# A helical minibinder against bacterial acylphosphatase

A loop phenylalanine, with arginines nearby, is the landmark of this site on bacterial acylphosphatase. None of the binders here has been made or assayed, and all structures and outcomes are predictions.

Target sequence: MLARHLILHGKVQGVFYRNWTVETARSLGLAGWVRNLADGTVEAHLEGDEGKVARMIEAMRDGPPRARVDRIEQRDAAPQTLQSFERR

Starting binder, 66 residues: SHHRVSREDQRLLRLRRREVREAARAFIAAIRAGSSKAPFRENELRSDIGDYTIAVEDVVARVLAQ

A model of the two together, with the target as the first chain:
């Protein structure tokens, strides 16, 4: 079980990023959440298998077709023992 | 071929539309309450509108490709 906290910068709001993130994280069997922040960034918490978390982060660098991800801030996080992946 | 929106796409459009409707209600409620969260609710609404627009465009593209 690994948990990571992310802040995504770029053209990431209003471009289907949160919904794409939910779909993709669920397809990898990850739990966590994703939300928009008022400063225009996207915040995410990913938890699950270490290899699957790494794959998710690599996919998030591309995101959905209309997104442009300029930078991802990452740090280790404490697992929240979540059972699903949700939009917040 | 016959141009139809799949059951799955119909369900996805209904979900995205519900998200917009709920975000609009939340924004209106924040305005009426004089809440300091109104700008955040407006941003959420605009973001959900963008997501819905993309979903519609993608469904239309899938139908036209049939």
């Amino acid at each position: 079980m690994l948990a990571r906290h992310l802040i995504l910068h770029g053209k990431v709001q209003g471009v289907f990023y949160r919904n794409w993130t939910v779909e993709t994280a669920r397809s990898l069997g990850l739990a966590g959440w994703v939300r928009n922040l008022a400063d225009g960034t996207v915040e995410a918490h990913l938890e699950g298998d270490e290899g699957k978390v790494a794959r998710m982060i690599e996919a998030m660098r591309d995101g959905p077709p209309r997104a442009r991800v300029d930078r991802i801030e990452q740090r280790d996080a404490a697992p929240q023992t979540l059972q699903s992946f949700e939009r917040r | 071929s016959h141009h139809r929106v799949s059951r799955e796409d119909q369900r996805l459009l209904r979900l995205r539309r519900r998200e917009v409707r709920e975000a609009a209600r939340a924004f209106i409620a924040a305005i009426r309450a004089g809440s300091s969260k109104a700008p955040f609710r407006e941003n959420e609404l605009r973001s959900d509108i963008g997501d819905y627009t993309i979903a519609v465009e993608d469904v239309v593209a899938r139908v036209l490709a049939q």

Each trial makes replacements in the parent, the best design so far. A variant is carried forward only if it scores above that parent.

## Helix 2 and the target's arginines

Trial 1, E44Q/D51F/I54E, scores below the parent. In the parent's helix 2, E44 pairs with target R18, and I54 rests against target V15, F16 and R66. Binder D51 forms salt bridges with target R18 and R87 and hydrogen bonds with N19 and the F16 backbone. The variant has no reliable pose, but a phenyl ring cannot supply those polar bonds.

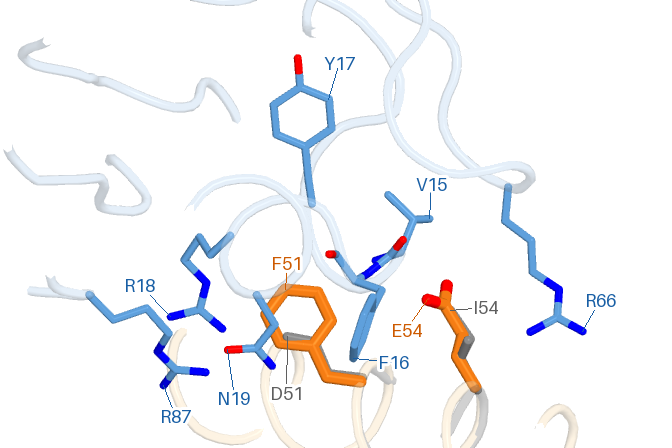
D51F/I54E overlaid on the parent's pose near target F16, R18 and R66, with old side chains gray, new ones orange and target residues blue. The close-ups each come from a single predicted structure, whose polar contacts are dashed; the description keeps to bonds found in a majority of the models.

In trial 2, E44R/D51Q is predicted to destabilize the complex. Its placement is uncertain, though charge offers an explanation: two acidic partners of target R18 disappear, one giving way to a potentially repulsive arginine.

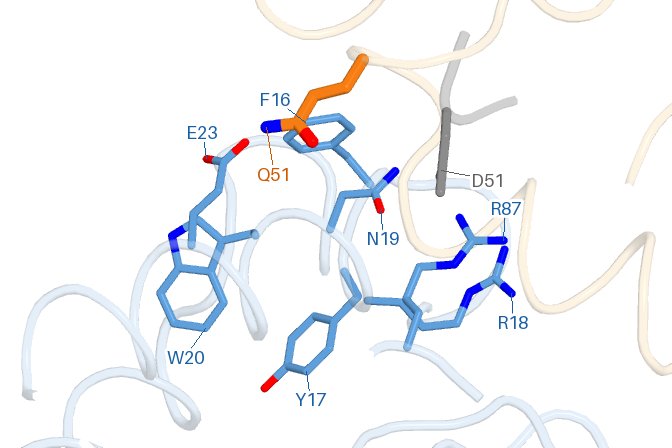
D51Q overlaid on the parent's pose near target F16, R18 and R87.

D51W/E57Y, in trial 3, scores below the parent. Aromatic rings displace two acids, including the one paired with target R66, and no dependable pose emerges. Lost salt bridges and added bulk are both plausible costs.

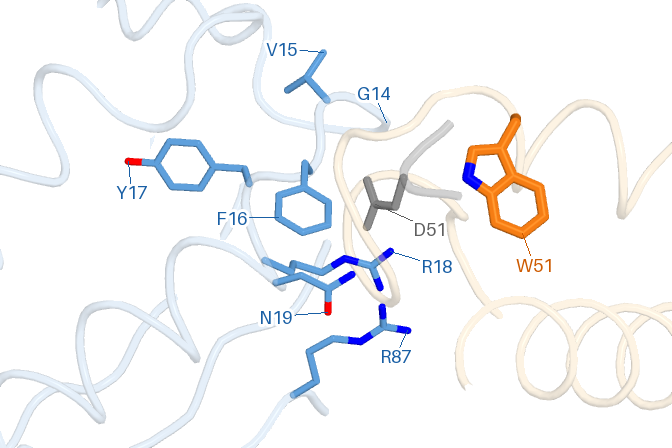
D51W overlaid on the parent's pose beside target G14, F16 and R18.

Trial 4 makes E19N/I54V and scores below the parent. E19, on binder helix 1, pairs with target R87 through a charge that asparagine lacks, while valine offers the target loop one carbon less than isoleucine. With the binding geometry unresolved, either could be responsible.

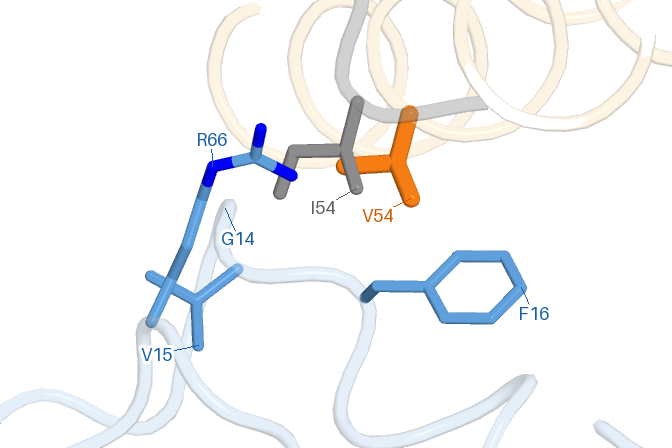
I54V beside target V15, F16 and R66.

With E19K/D48W/I54M, trial 5 is predicted to destabilize the complex. The parent's D48 bridges to target R18 and R87, so R87 loses two acidic partners and may face a lysine. This reading rests on chemistry, since the variant cannot be placed reliably.

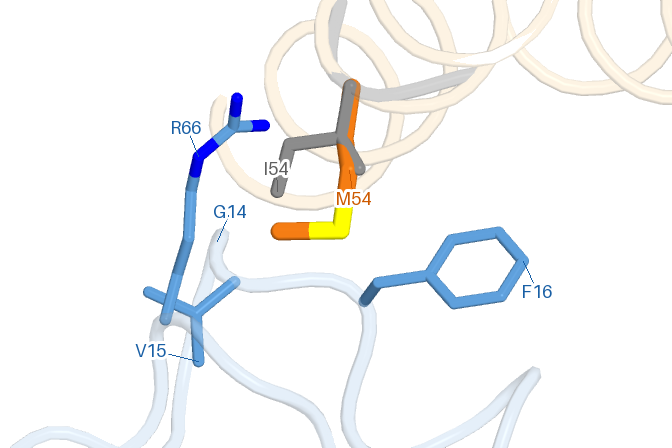
I54M overlaid on the parent's pose near target V15, F16 and R66.

Trial 6, L15E/D51E/I54E, scores below the parent, and its pose is uncertain. Binder L15 has no lasting contact to lose. More likely costs are a longer acid at position 51 and a charge in place of the hydrophobic packing of I54.

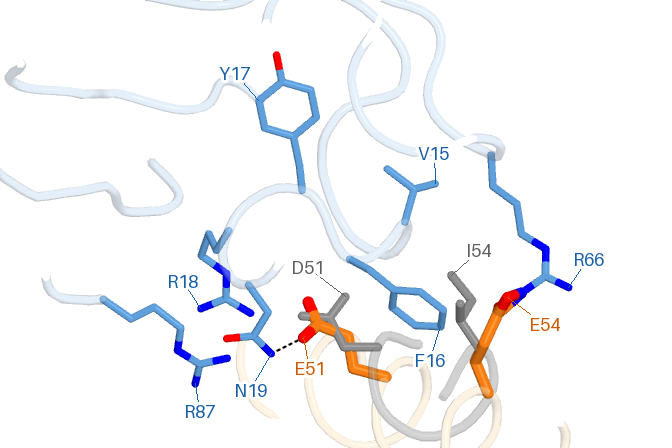
D51E/I54E among target F16, R18, R66 and R87.

S47T/D51E in trial 7 is predicted to destabilize the complex. The parent's S47 hydrogen-bonds to target R18, N36 and the G14 backbone. Both replacements are conservative, yet no trustworthy pose results, suggesting that this polar network is sensitive to shape as well as charge.

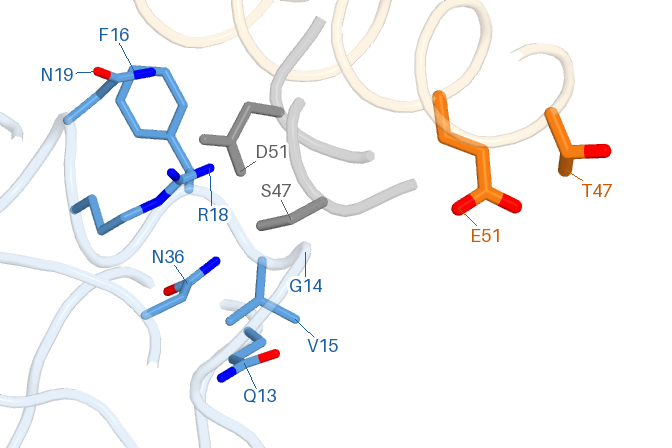
S47T/D51E overlaid on the parent's pose near target G14, R18 and N36.

## Around the target's phenylalanine loop

Trial 8, R16L/E57Y/D58K, scores far above the parent and takes its place. Binder K58 lies against target F16, where D58 has no lasting contact; lysine's long hydrocarbon stem can suit an aromatic ring. Binder R16 rests on target N19, whereas L16 only grazes F16, N19 and R87, and removing its charge may ease repulsion from R87. The gain comes despite losing the E57 salt bridge to target R66 and the N43 hydrogen bond to target Q13, but cannot be assigned to one replacement.

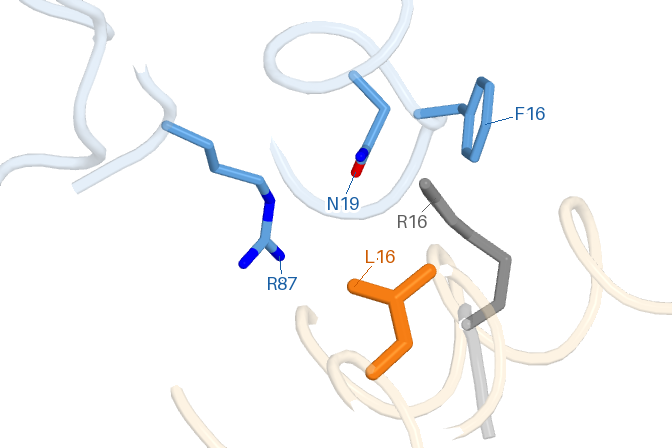
R16L beside target F16, N19 and R87.

In trial 9, L16N/S47N scores far below the new parent. Binder N16 turns glancing contacts into hydrogen bonds with target N19 and R87. N47 trades serine's bonds to target G14 and N36 for a bond to Q13 and packing against Q13 and G14. Meanwhile, binder D51 loses its salt bridge to R87, which may outweigh the new bonds.

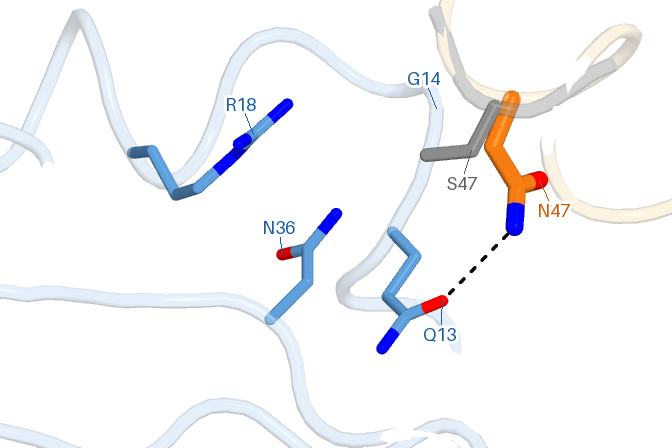
S47N beside target Q13, G14 and N36.

L12F/A55M, trial 10, is predicted to destabilize the complex. Binder F12 keeps leucine's contact with target F16 and also reaches N19, while M55 presses against the F16 that alanine only brushes. These added contacts do not explain the decline.

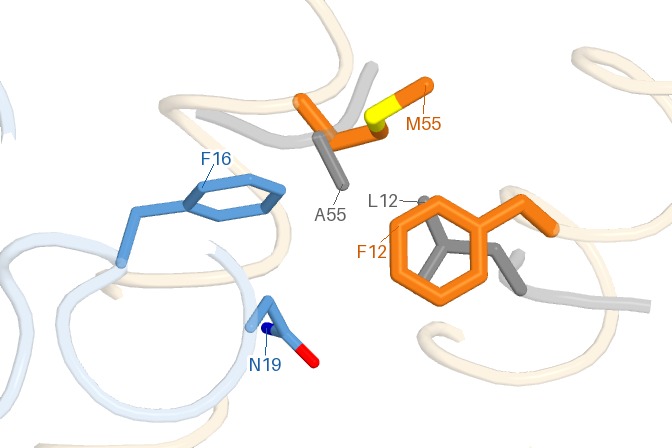
L12F/A55M with target F16 and N19.

Trial 11 introduces E19P/K58D/A61K and scores below the parent. Proline gives up the salt bridge to target R87 and may distort helix 1, D58 loses lysine's contact with target F16, and position 61 stays clear of the target. Binder L16 settles against F16, apparently without making up for the losses.

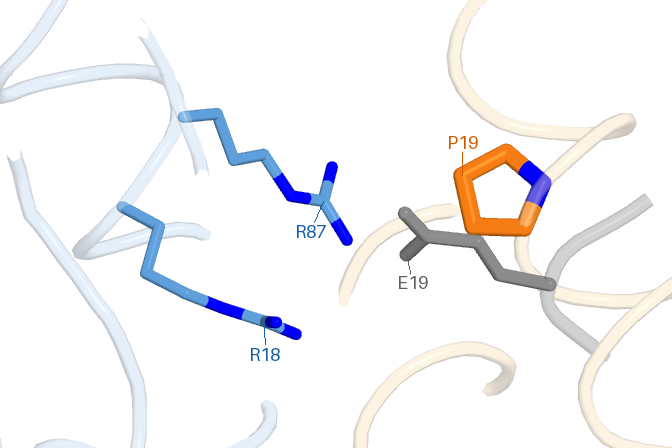
E19P near target R18 and R87.

Trial 12, L15K/S47N, is predicted to stabilize the complex, and both replacements carry forward. N47 again exchanges serine's bonds for contacts with target Q13 and G14, this time with no accompanying loss at D51. Binder K15 replaces a noncontacting leucine and brings positive charge near target R87, which hardly explains a gain. Comparison with trial 9 suggests that the trouble there lies in L16N or its combination with S47N.

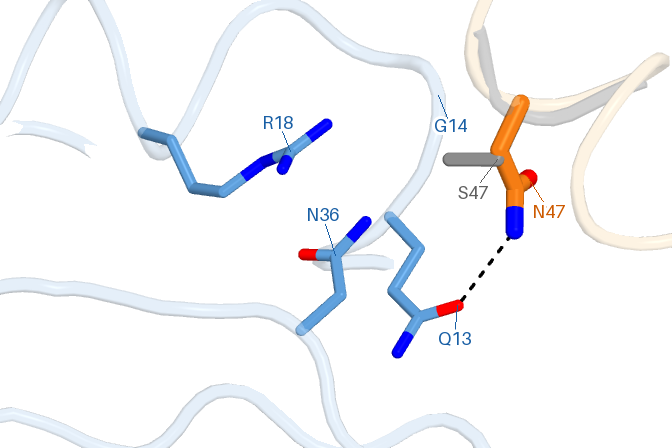
S47N near target Q13, G14, R18 and N36.

K15D/I54L/A55W puts trial 13 far below the parent. The parent's I54 and A55 both lie against target F16, so altered branching beside a bulky tryptophan may crowd the loop. No reliable pose is available to confirm this.

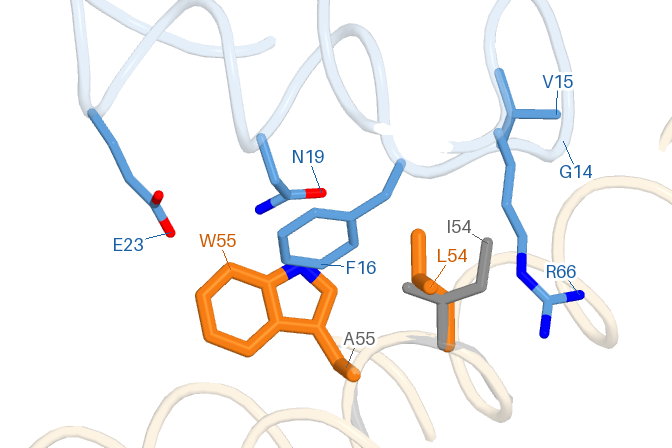
I54L/A55W overlaid on the parent's pose near target V15, F16 and R66.

## Along helix 2, from target R66 to Q13

In trial 14, N43Q/Y57E scores above the parent and becomes the new one. Y57 has no lasting target contact, and glutamate restores the salt bridge to target R66. Binder position 43 loses only a faint contact with target Q13. The bridge is the likelier source of the gain, though its effect is not isolated.

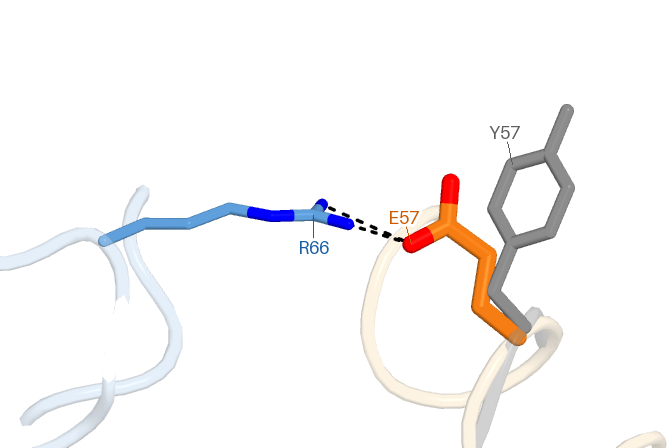
Y57E with target R66.

Trial 15, S36P/A38V/I54E, is predicted to destabilize the complex greatly. Neither the binder's loop residue S36 nor its helix 2 residue A38 holds a target contact, though replacing them could affect the fold. The pose is unresolved, but the charge introduced beside target V15 and F16 is a likely cost.

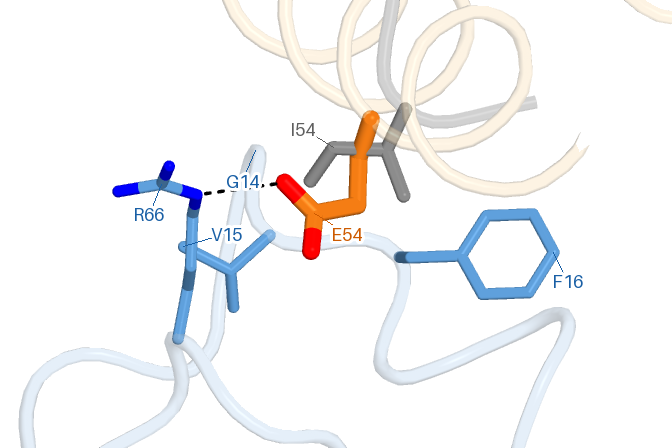
I54E beside target V15, F16 and R66.

E22D/F40A/I54E, in trial 16, scores far below the parent. E54 keeps contact with target F16 and pairs with R66, but no longer packs against V15. Binder position 40 loses its contact with target A38, D51 loses its packing against target G14, and position 22 remains out of contact. The new salt bridge seems a poor exchange for that packing.

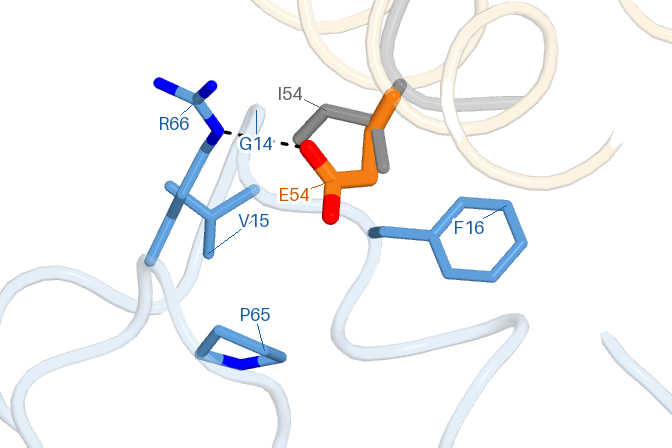
I54E among target V15, F16, P65 and R66.

With R46I/N47S, trial 17 scores far below the parent. Serine recovers its bonds to target G14 and N36 but gives up asparagine's Q13 bond and loop packing, and binder D51 no longer rests on G14. Binder Q43 gains hydrogen bonds to target Q13 and the A38 backbone, and D48 gains a bridge to target R87. Snug packing may matter more than these additions, although R46I, with no contact before or after, could act indirectly.

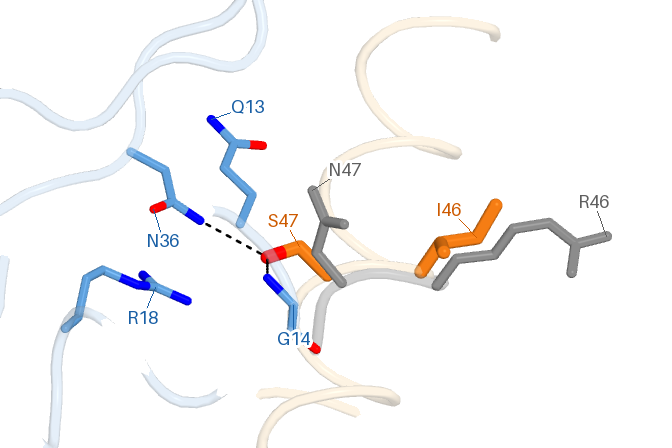
R46I/N47S near target Q13, G14, R18 and N36.

## The whole interface

The best design comes from trial 14 and scores far above the start, with a confidently predicted interface. It carries L15K/R16L/N43Q/S47N/D58K, with position 57 back at its original glutamate.

Final sequence: SHHRVSREDQRLLRKLRREVREAARAFIAAIRAGSSKAPFREQELRNDIGDYTIAVEKVVARVLAQ

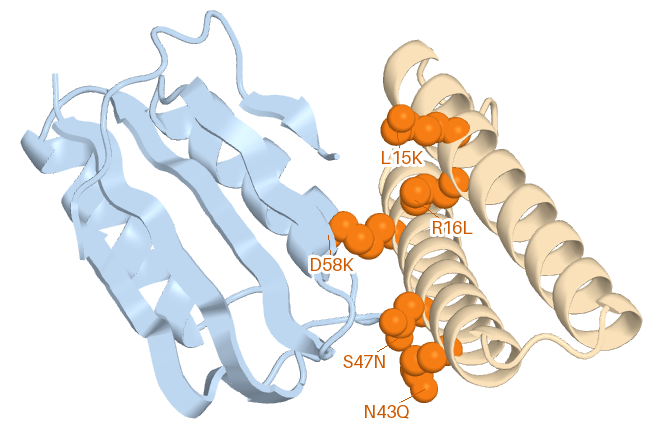
The final complex, with the target pale blue, the binder pale orange and side chains that differ from the start as orange spheres.

The predictions favor a binder that fits closely against the target's Q13 to F16 loop and offers acids to the surrounding arginines. Every trial combines replacements, so preferences at single positions are inferred. At the center, a short acid, D51, bonds to the backbone of target V15 and F16 and pairs with R18. Binder D48, E19 and E57 meet target R18, R87 and R66, respectively.

For packing, the favored binder has a branched hydrophobic I54 against target V15 and F16, a small A55 and a long K58 against F16, and an aromatic F40 on target A38. An asparagine at position 47 fits target Q13 and G14, at least alongside binder K15 and L16.

The predictions argue against lengthening or neutralizing D51, charging position 54, enlarging position 55 or removing the acid at position 19. They also caution against adding polar bonds at the expense of existing contacts around D51 and the target loop.